The target was the ATP-dependent Clp protease adapter protein ClpS: MSQKTVHDQDNALLLETGNTKVAPPPRYQVLLLNDDYTPMDFVIVVLQQFFAMDLKKATQVMLHVHTRGCGVCGFYTREVAESKVAQVNEFSRIHQHPLLCTMKQA

The starting antibody Fv, with its heavy chain (HC) and light chain (LC) each numbered sequentially, was: VH: QVQLVQSGAEVKKPGASVKVSCKAFGYTFTDFIMHWVRQAPGQGLEWVGWINPESGRTNYAQKFQGRVTMTRDTSISTAYMELSRLRSDDTAVYYCARTIDDPYFDGTFEYWGQGTMVTVSS VL: DIQMTQSPSSVSASVGDRVTIACRASQSSVGLANWYQQRPGKAPQLLIYATDDLHSGVPSRFSGSGSGTDFTLTINSLQPEDFATYYCQQLYNDEFTFGGGTKLEIK

The two are predicted to dock like this:
Amino acid sequence: MSQKTVHDQDNALLLETGNTKVAPPPRYQVLLLNDDYTPMDFVIVVLQQFFAMDLKKATQVMLHVHTRGCGVCGFYTREVAESKVAQVNEFSRIHQHPLLCTMKQA
Amino acid sequence: QVQLVQSGAEVKKPGASVKVSCKAFGYTFTDFIMHWVRQAPGQGLEWVGWINPESGRTNYAQKFQGRVTMTRDTSISTAYMELSRLRSDDTAVYYCARTIDDPYFDGTFEYWGQGTMVTVSS
Amino acid sequence: DIQMTQSPSSVSASVGDRVTIACRASQSSVGLANWYQQRPGKAPQLLIYATDDLHSGVPSRFSGSGSGTDFTLTINSLQPEDFATYYCQQLYNDEFTFGGGTKLEIK
């Protein structure tokens, strides 16, 4: 069963000395997309190198990408997410793999 | 309650095909990967393949490539495994198994069907 | 193709004993294993996943460990319900290969 997202605004950081609550800035999830050609070992390397995953977590995320078609690698501000996507796609290109990294607003 | 209910025992001759069904209850069928595992009498467990019920995407153990087909019918929450060109060494109990309720553990089998005995004899 | 070699193939032990079951992967890249228990005439049941994570409802006398190619299931203080066959499983390379099993019998 996939993890359900629960939205709860009651614990947001408050600037409360009579002030209105301020919503946190939007976050972006960074995703890897499955393909039939990129080796599983390469996907694990990407997850460890660019997303600081240990072997256990990297293996789990790699398998999820394979079975589900994509997998979330992390949540970041827009600028950081853009940098991660660019780094991973360049790394894939240099190593001649079709692995694609993308992002979307969470 | 999560439950997987499989079709009944089958007796087949060599060269025939068998199609085993696995009906899912108590959860959203398309949210979880369904695996198939077999066990020959007195032997260990052998992975056959998986299907993603949402997309219909499959992957099979190399040993079964070209002989196994996994399908599903999402309208009745049912997965199927068909094995063709049966041999006597395909005699086994065939299990369906659903993955654990965690999005990152698609290789971990939490709920199992009761098993379907398939006997291949001349 | 990844093979998982389980040892011993059978063990005879008494209630209260400590039992250790080993599983070795044929390739060093595996990194993770699951463990299942199967009682006679029943489907397997999940015990341990991701090498050392205990599945919900599994007694704490069960534990898993391992790294690289070597994985271990330990049962501390055997109980009568623990006499069953145990299987390891690898998660790498989309093959999900099981070990050959270890039958744990009453001495």

Every structure and binding outcome here was predicted, with no experimental measurement behind it.

## Variant 1: LC Gly31 to Asp

The thing to know about aspartate in place of LC Gly31 is that it weakened the predicted interaction with the target. This glycine, in the CDR-L1 loop, had only grazed the target's Leu55. With aspartate there, the complex could not be modelled reliably, so we had no new contacts to explain the loss.

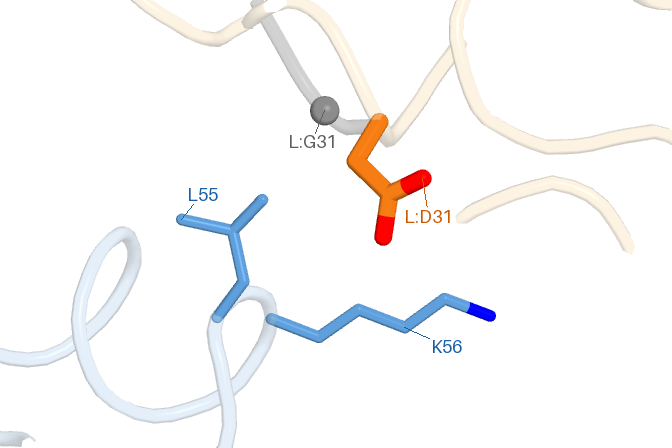
Aspartate in place of LC Gly31, with the old residue in gray, the new one in orange, and target Leu55 and Lys56 in blue. Dashes in these pictures mark polar contacts in a single prediction; the description keeps to bonds found in a majority of the models.

## Variant 2: LC Phe96 to Leu

Leucine in place of LC Phe96 was, in summary, a predicted setback. From CDR-L3, the phenylalanine ring had rested against the target's Leu63, whereas leucine found no lasting partner. Both are hydrophobic, so the smaller side chain probably just lacked the reach.

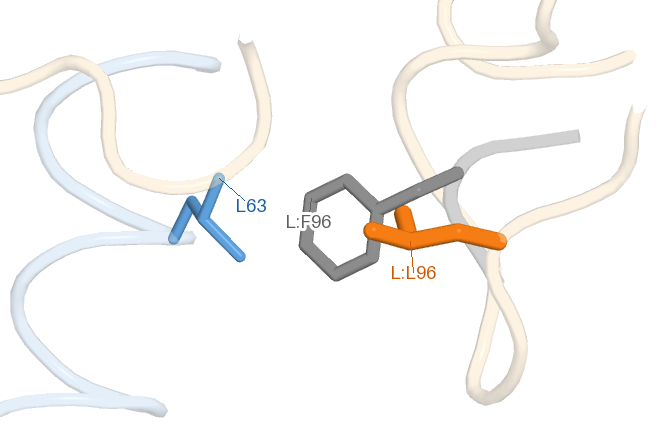
Leucine in place of LC Phe96, shown with target Leu63.

## Variant 3: HC Phe105 to Leu

With leucine in place of HC Phe105, predicted affinity for the target went up. Both residues lay against the target's Gln60 from CDR-H3, while elsewhere LC Tyr92 lost its contact with target Ile44. The ring was apparently dispensable, though these contacts did not explain the gain. This variant replaced the start as the running best.

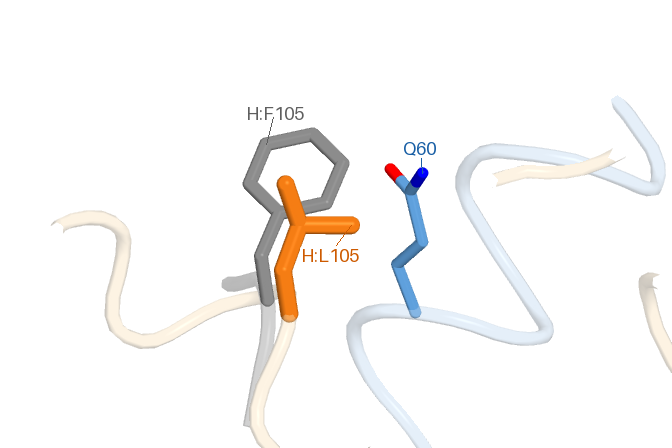
Leucine in place of HC Phe105, beside target Gln60.

## Variant 4: HC Asp106 to His

In simulations of the complex, the variant with histidine in place of HC Asp106 bound far less favorably than the running best. Consider what this CDR-H3 aspartate had been doing on the target: it nestled against Leu63 and Thr67, hydrogen-bonded to Thr67 and formed a salt bridge with Arg68. The variant gave no trustworthy structure, but a bulkier, mostly neutral ring seemed unlikely to do all those jobs.

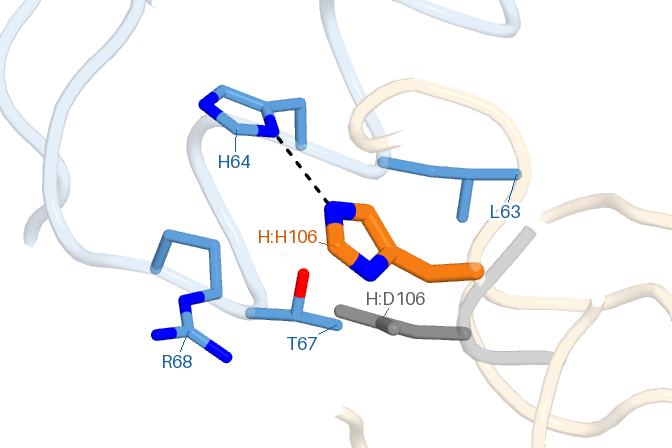
Histidine in place of HC Asp106, with target Leu63, His64, Thr67 and Arg68.

## Variant 5: HC Arg57 to Asn

The outcome of asparagine in place of HC Arg57 was a large loss of predicted binding. The arginine had reached from CDR-H2 to form a salt bridge with target Asp36 and a hydrogen bond to the backbone of target His66. The variant's placement was uncertain, but asparagine presumably lacked both the charge and the length to link those sites.

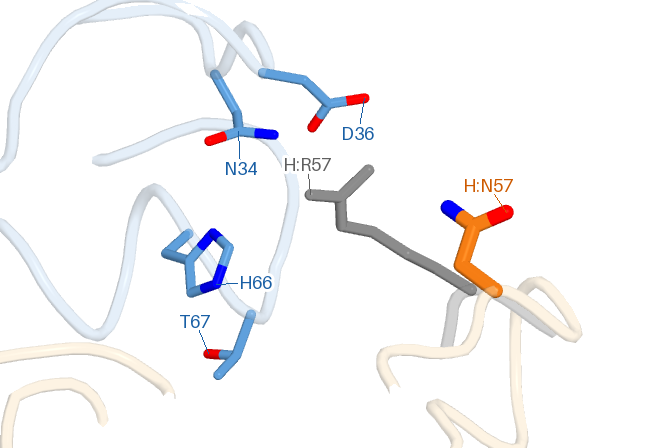
Asparagine in place of HC Arg57, laid onto the earlier design's pose, with target Asn34, Asp36, His66 and Thr67.

## Variant 6: LC Tyr92 to Phe

The thing to know about phenylalanine in place of LC Tyr92 is that it left the predicted interaction about where it was. This CDR-L3 tyrosine had hydrogen-bonded to target Asp41 in the starting design, but held no consistent contact in the running best. Neither did phenylalanine, so removing the hydroxyl probably cost little. The tyrosine stayed.

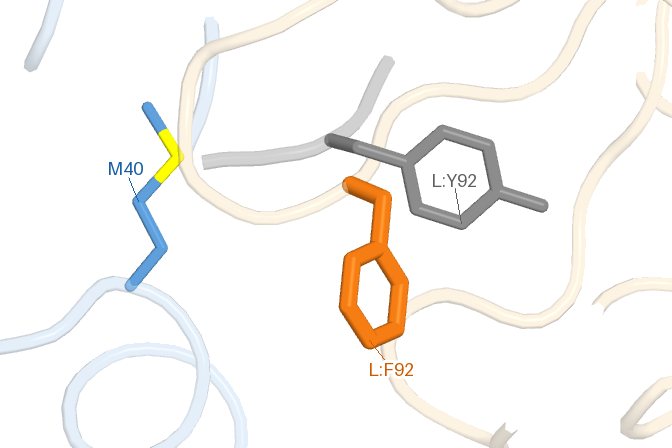
Phenylalanine in place of LC Tyr92, shown with target Met40.

## Variant 7: HC Asp106 to Leu

Leucine in place of HC Asp106 amounted to a major predicted setback. Leucine branches much as aspartate does, but its side chain can neither hydrogen-bond to target Thr67 nor pair with target Arg68. That was the likely trouble, although there was no dependable model of the complex to check.

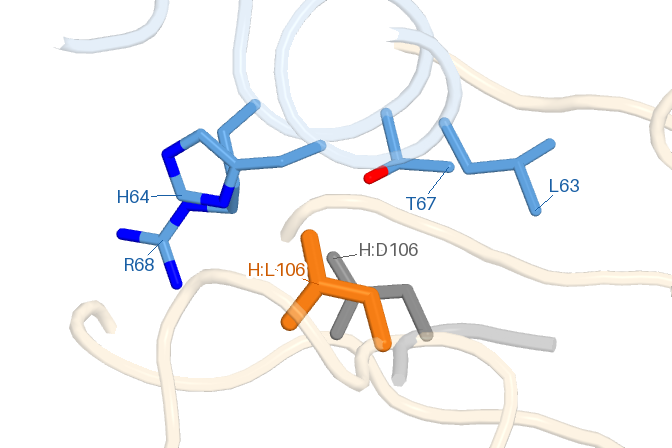
Leucine in place of HC Asp106, with target Leu63, His64, Thr67 and Arg68.

## Variant 8: HC Tyr104 to Glu

With glutamate in place of HC Tyr104, computed affinity went down. The CDR-H3 tyrosine had lain along a target helix, covering Gln60, Val61 and His64. Glutamate traded that for a salt bridge with target Lys57, and LC Tyr92 regained its contact with target Ile44. Those additions apparently did not repay the lost hold on the helix.

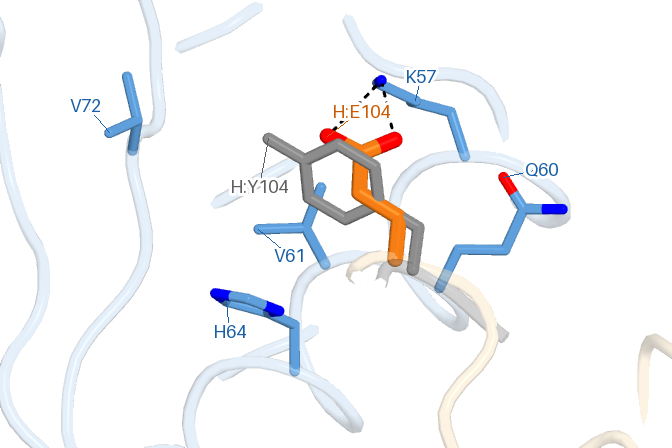
Glutamate in place of HC Tyr104, with target Lys57, Gln60, Val61 and His64.

## Variant 9: HC Asp106 to Val

In the modelled complex, the variant with valine in place of HC Asp106 bound much less favorably than the running best. Valine still touched target Leu63 but gave up Thr67 and Arg68, and HC Arg57 lost its hydrogen bond to the target's His66 backbone. Together with histidine and leucine, this suggested that the position's value lay in its carboxylate.

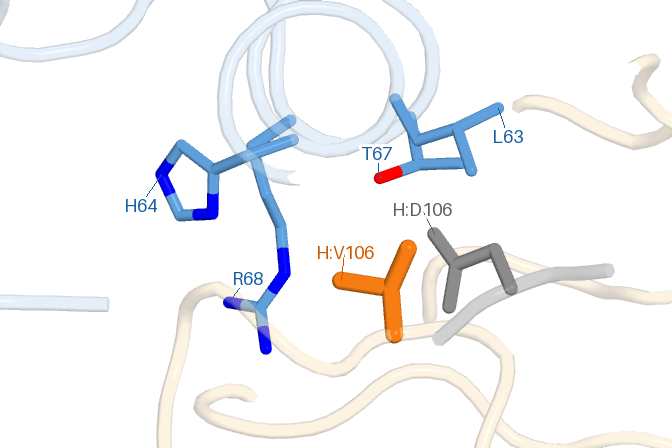
Valine in place of HC Asp106, with target Leu63, His64, Thr67 and Arg68.

## Variant 10: LC Gly31 to Gln

The outcome of glutamine in place of LC Gly31 was a loss of predicted binding. Neither residue engaged the target consistently, so the contacts offered no explanation. Since aspartate had also fared poorly, the loop may have depended on glycine's small size or backbone freedom.

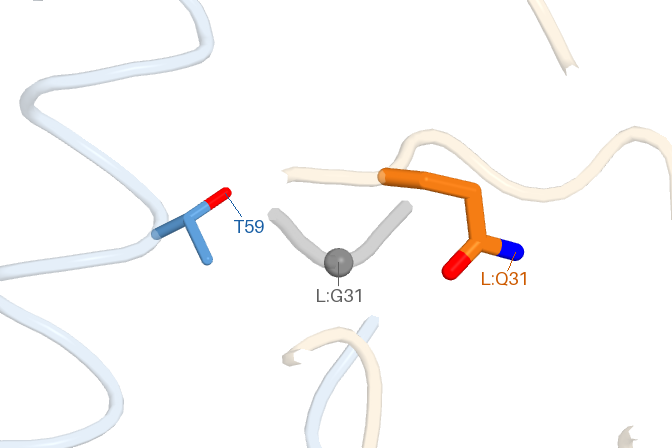
Glutamine in place of LC Gly31, shown with target Thr59.

## Variant 11: LC Asn93 to Asp

The thing to know about aspartate in place of LC Asn93 is that it greatly weakened the predicted interaction. This CDR-L3 asparagine had merely brushed target Met40, and the variant could not be placed with confidence. The swap added a negative charge and removed a hydrogen-bond donor, perhaps unsettling the loop, but the contacts left the cause open.

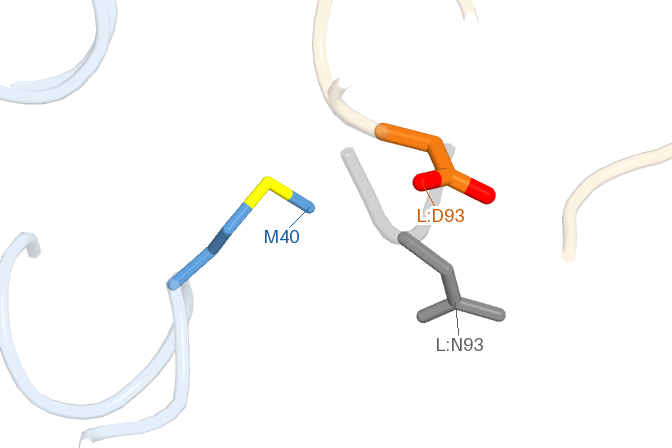
Aspartate in place of LC Asn93, laid onto the earlier design's pose, with target Met40.

## Variant 12: LC Asp52 to Trp

Tryptophan in place of LC Asp52 was, in short, a severe predicted setback. The aspartate, in CDR-L2, had formed a salt bridge with target Lys56. Tryptophan leaned against the same lysine, but touching it seemed a poor substitute for balancing its charge.

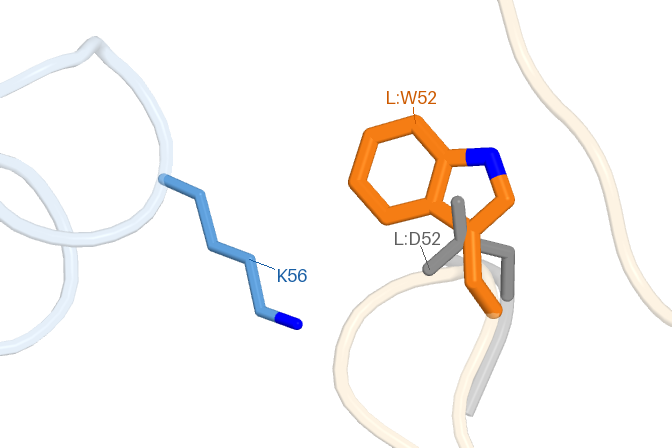
Tryptophan in place of LC Asp52, beside target Lys56.

## Variant 13: HC Thr108 to Val

With valine in place of HC Thr108, predicted affinity rose. Neither residue kept up a contact with the target, so any explanation had to be indirect. Exchanging a hydroxyl for a methyl group may have helped CDR-H3 settle into its binding shape. The swap joined HC Leu105 in the running best.

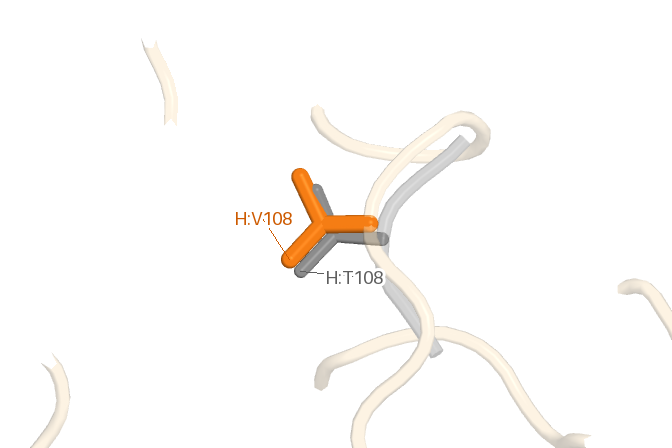
Valine in place of HC Thr108, with no target residue near enough to be drawn.

## Variant 14: LC Asp52 to Tyr

In simulations, the variant with tyrosine in place of LC Asp52 bound far less favorably than the running best. The salt bridge to target Lys56 vanished with no stable contact to replace it, and LC Leu91 came away from target Met40. As with tryptophan, lost charge was the likely cause, though added bulk could have contributed.

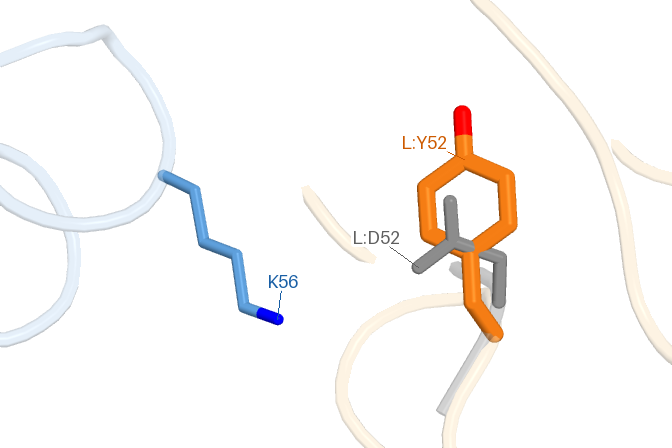
Tyrosine in place of LC Asp52, shown with target Lys56.

## Variant 15: HC Tyr104 to Asp

The outcome of aspartate in place of HC Tyr104 was no real change in predicted binding. Like glutamate, it surrendered the ring's packing along the helix and formed a salt bridge with target Lys57. But aspartate also hydrogen-bonded to target His64, which may be why the shorter acid broke even where the longer one had not. The running best kept its tyrosine.

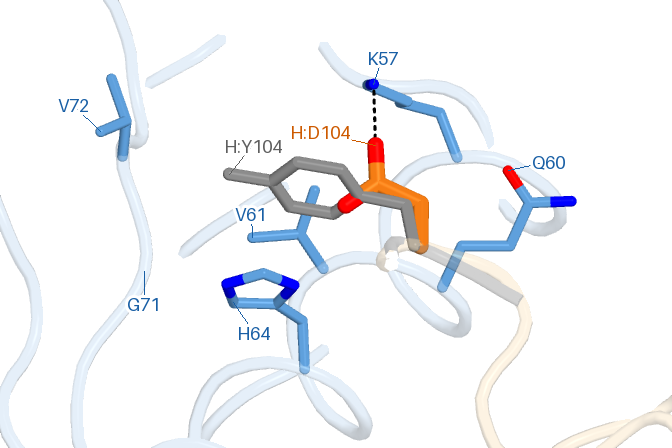
Aspartate in place of HC Tyr104, with target Lys57, Gln60, Val61 and His64.

## Variant 16: LC Asn93 to Ile

The thing to know about isoleucine in place of LC Asn93 is that it weakened the computed interaction. Where asparagine had only skimmed target Met40, isoleucine pressed against target Leu63 and His66, yet LC Leu91 lost its own contact with Met40. Both swaps at this position fitted the idea that asparagine helped shape the loop for its neighbors.

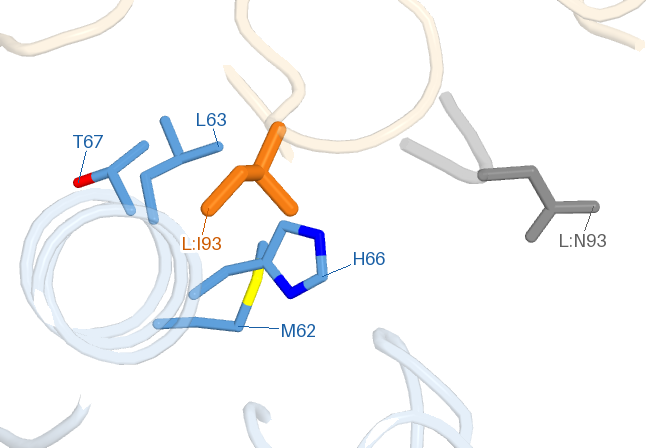
Isoleucine in place of LC Asn93, with the old binder laid onto the new pose, and target Met62, Leu63, His66 and Thr67.

## Variant 17: LC Asp94 to Tyr

Tyrosine in place of LC Asp94 was, in summary, a predicted improvement. The CDR-L3 aspartate had sat against target Met40 and His66. Tyrosine kept both, extended to the target's Pro39 and Met62, and hydrogen-bonded to its backbone at Thr38 and Met40. LC Val30 also gained a contact with Met40. A ring tipped with a hydroxyl seemed well suited to this largely hydrophobic patch edged by polar backbone, and the swap was kept.

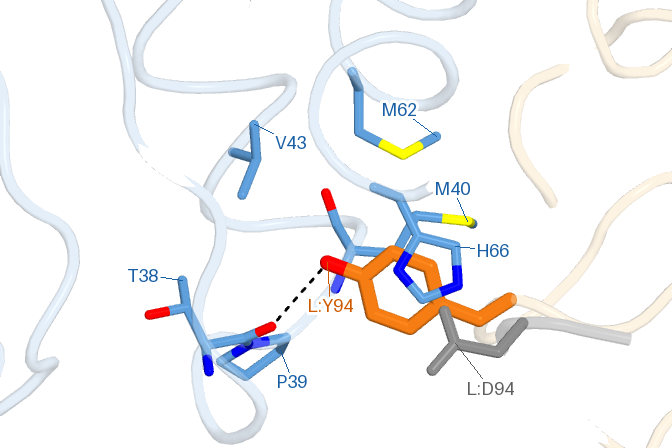
Tyrosine in place of LC Asp94, with target Thr38, Pro39, Met40, Val43, Met62 and His66.

## What the predictions favored

The best design overall carried HC Leu105, HC Val108 and LC Tyr94. It had a confidently modelled interface and was predicted to bind far better than the start. Its sequence was: VH: QVQLVQSGAEVKKPGASVKVSCKAFGYTFTDFIMHWVRQAPGQGLEWVGWINPESGRTNYAQKFQGRVTMTRDTSISTAYMELSRLRSDDTAVYYCARTIDDPYLDGVFEYWGQGTMVTVSS VL: DIQMTQSPSSVSASVGDRVTIACRASQSSVGLANWYQQRPGKAPQLLIYATDDLHSGVPSRFSGSGSGTDFTLTINSLQPEDFATYYCQQLYNYEFTFGGGTKLEIK

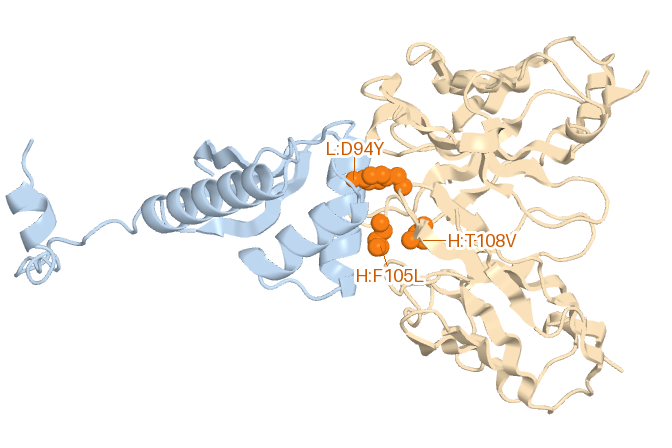
The whole final complex, with the target in pale blue, the binder in pale orange and the side chains that differ from the start as orange spheres.

So what did ClpS want from a binder? First, the predictions favored matched charges: aspartate at HC 106 for target Arg68 and its neighbor Thr67, arginine at HC 57 for target Asp36, and aspartate at LC 52, alongside LC Asp53, for target Lys56. Every replacement tried at HC 106, HC 57 or LC 52 carried a large predicted cost.

Second, they favored aromatic rings at particular spots: tyrosine at LC 94 for the patch around target Met40, and phenylalanine at LC 96 for target Leu63. HC 104 accepted tyrosine or aspartate, both of which engaged target His64. Nearby, aliphatic side chains did better, with leucine at HC 105 and valine at HC 108.

Finally, the predictions argued against trading a salt bridge for bulk, putting glutamate at HC 104, or disturbing LC Gly31 and LC Asn93, which hardly touched the target yet outperformed each replacement tried.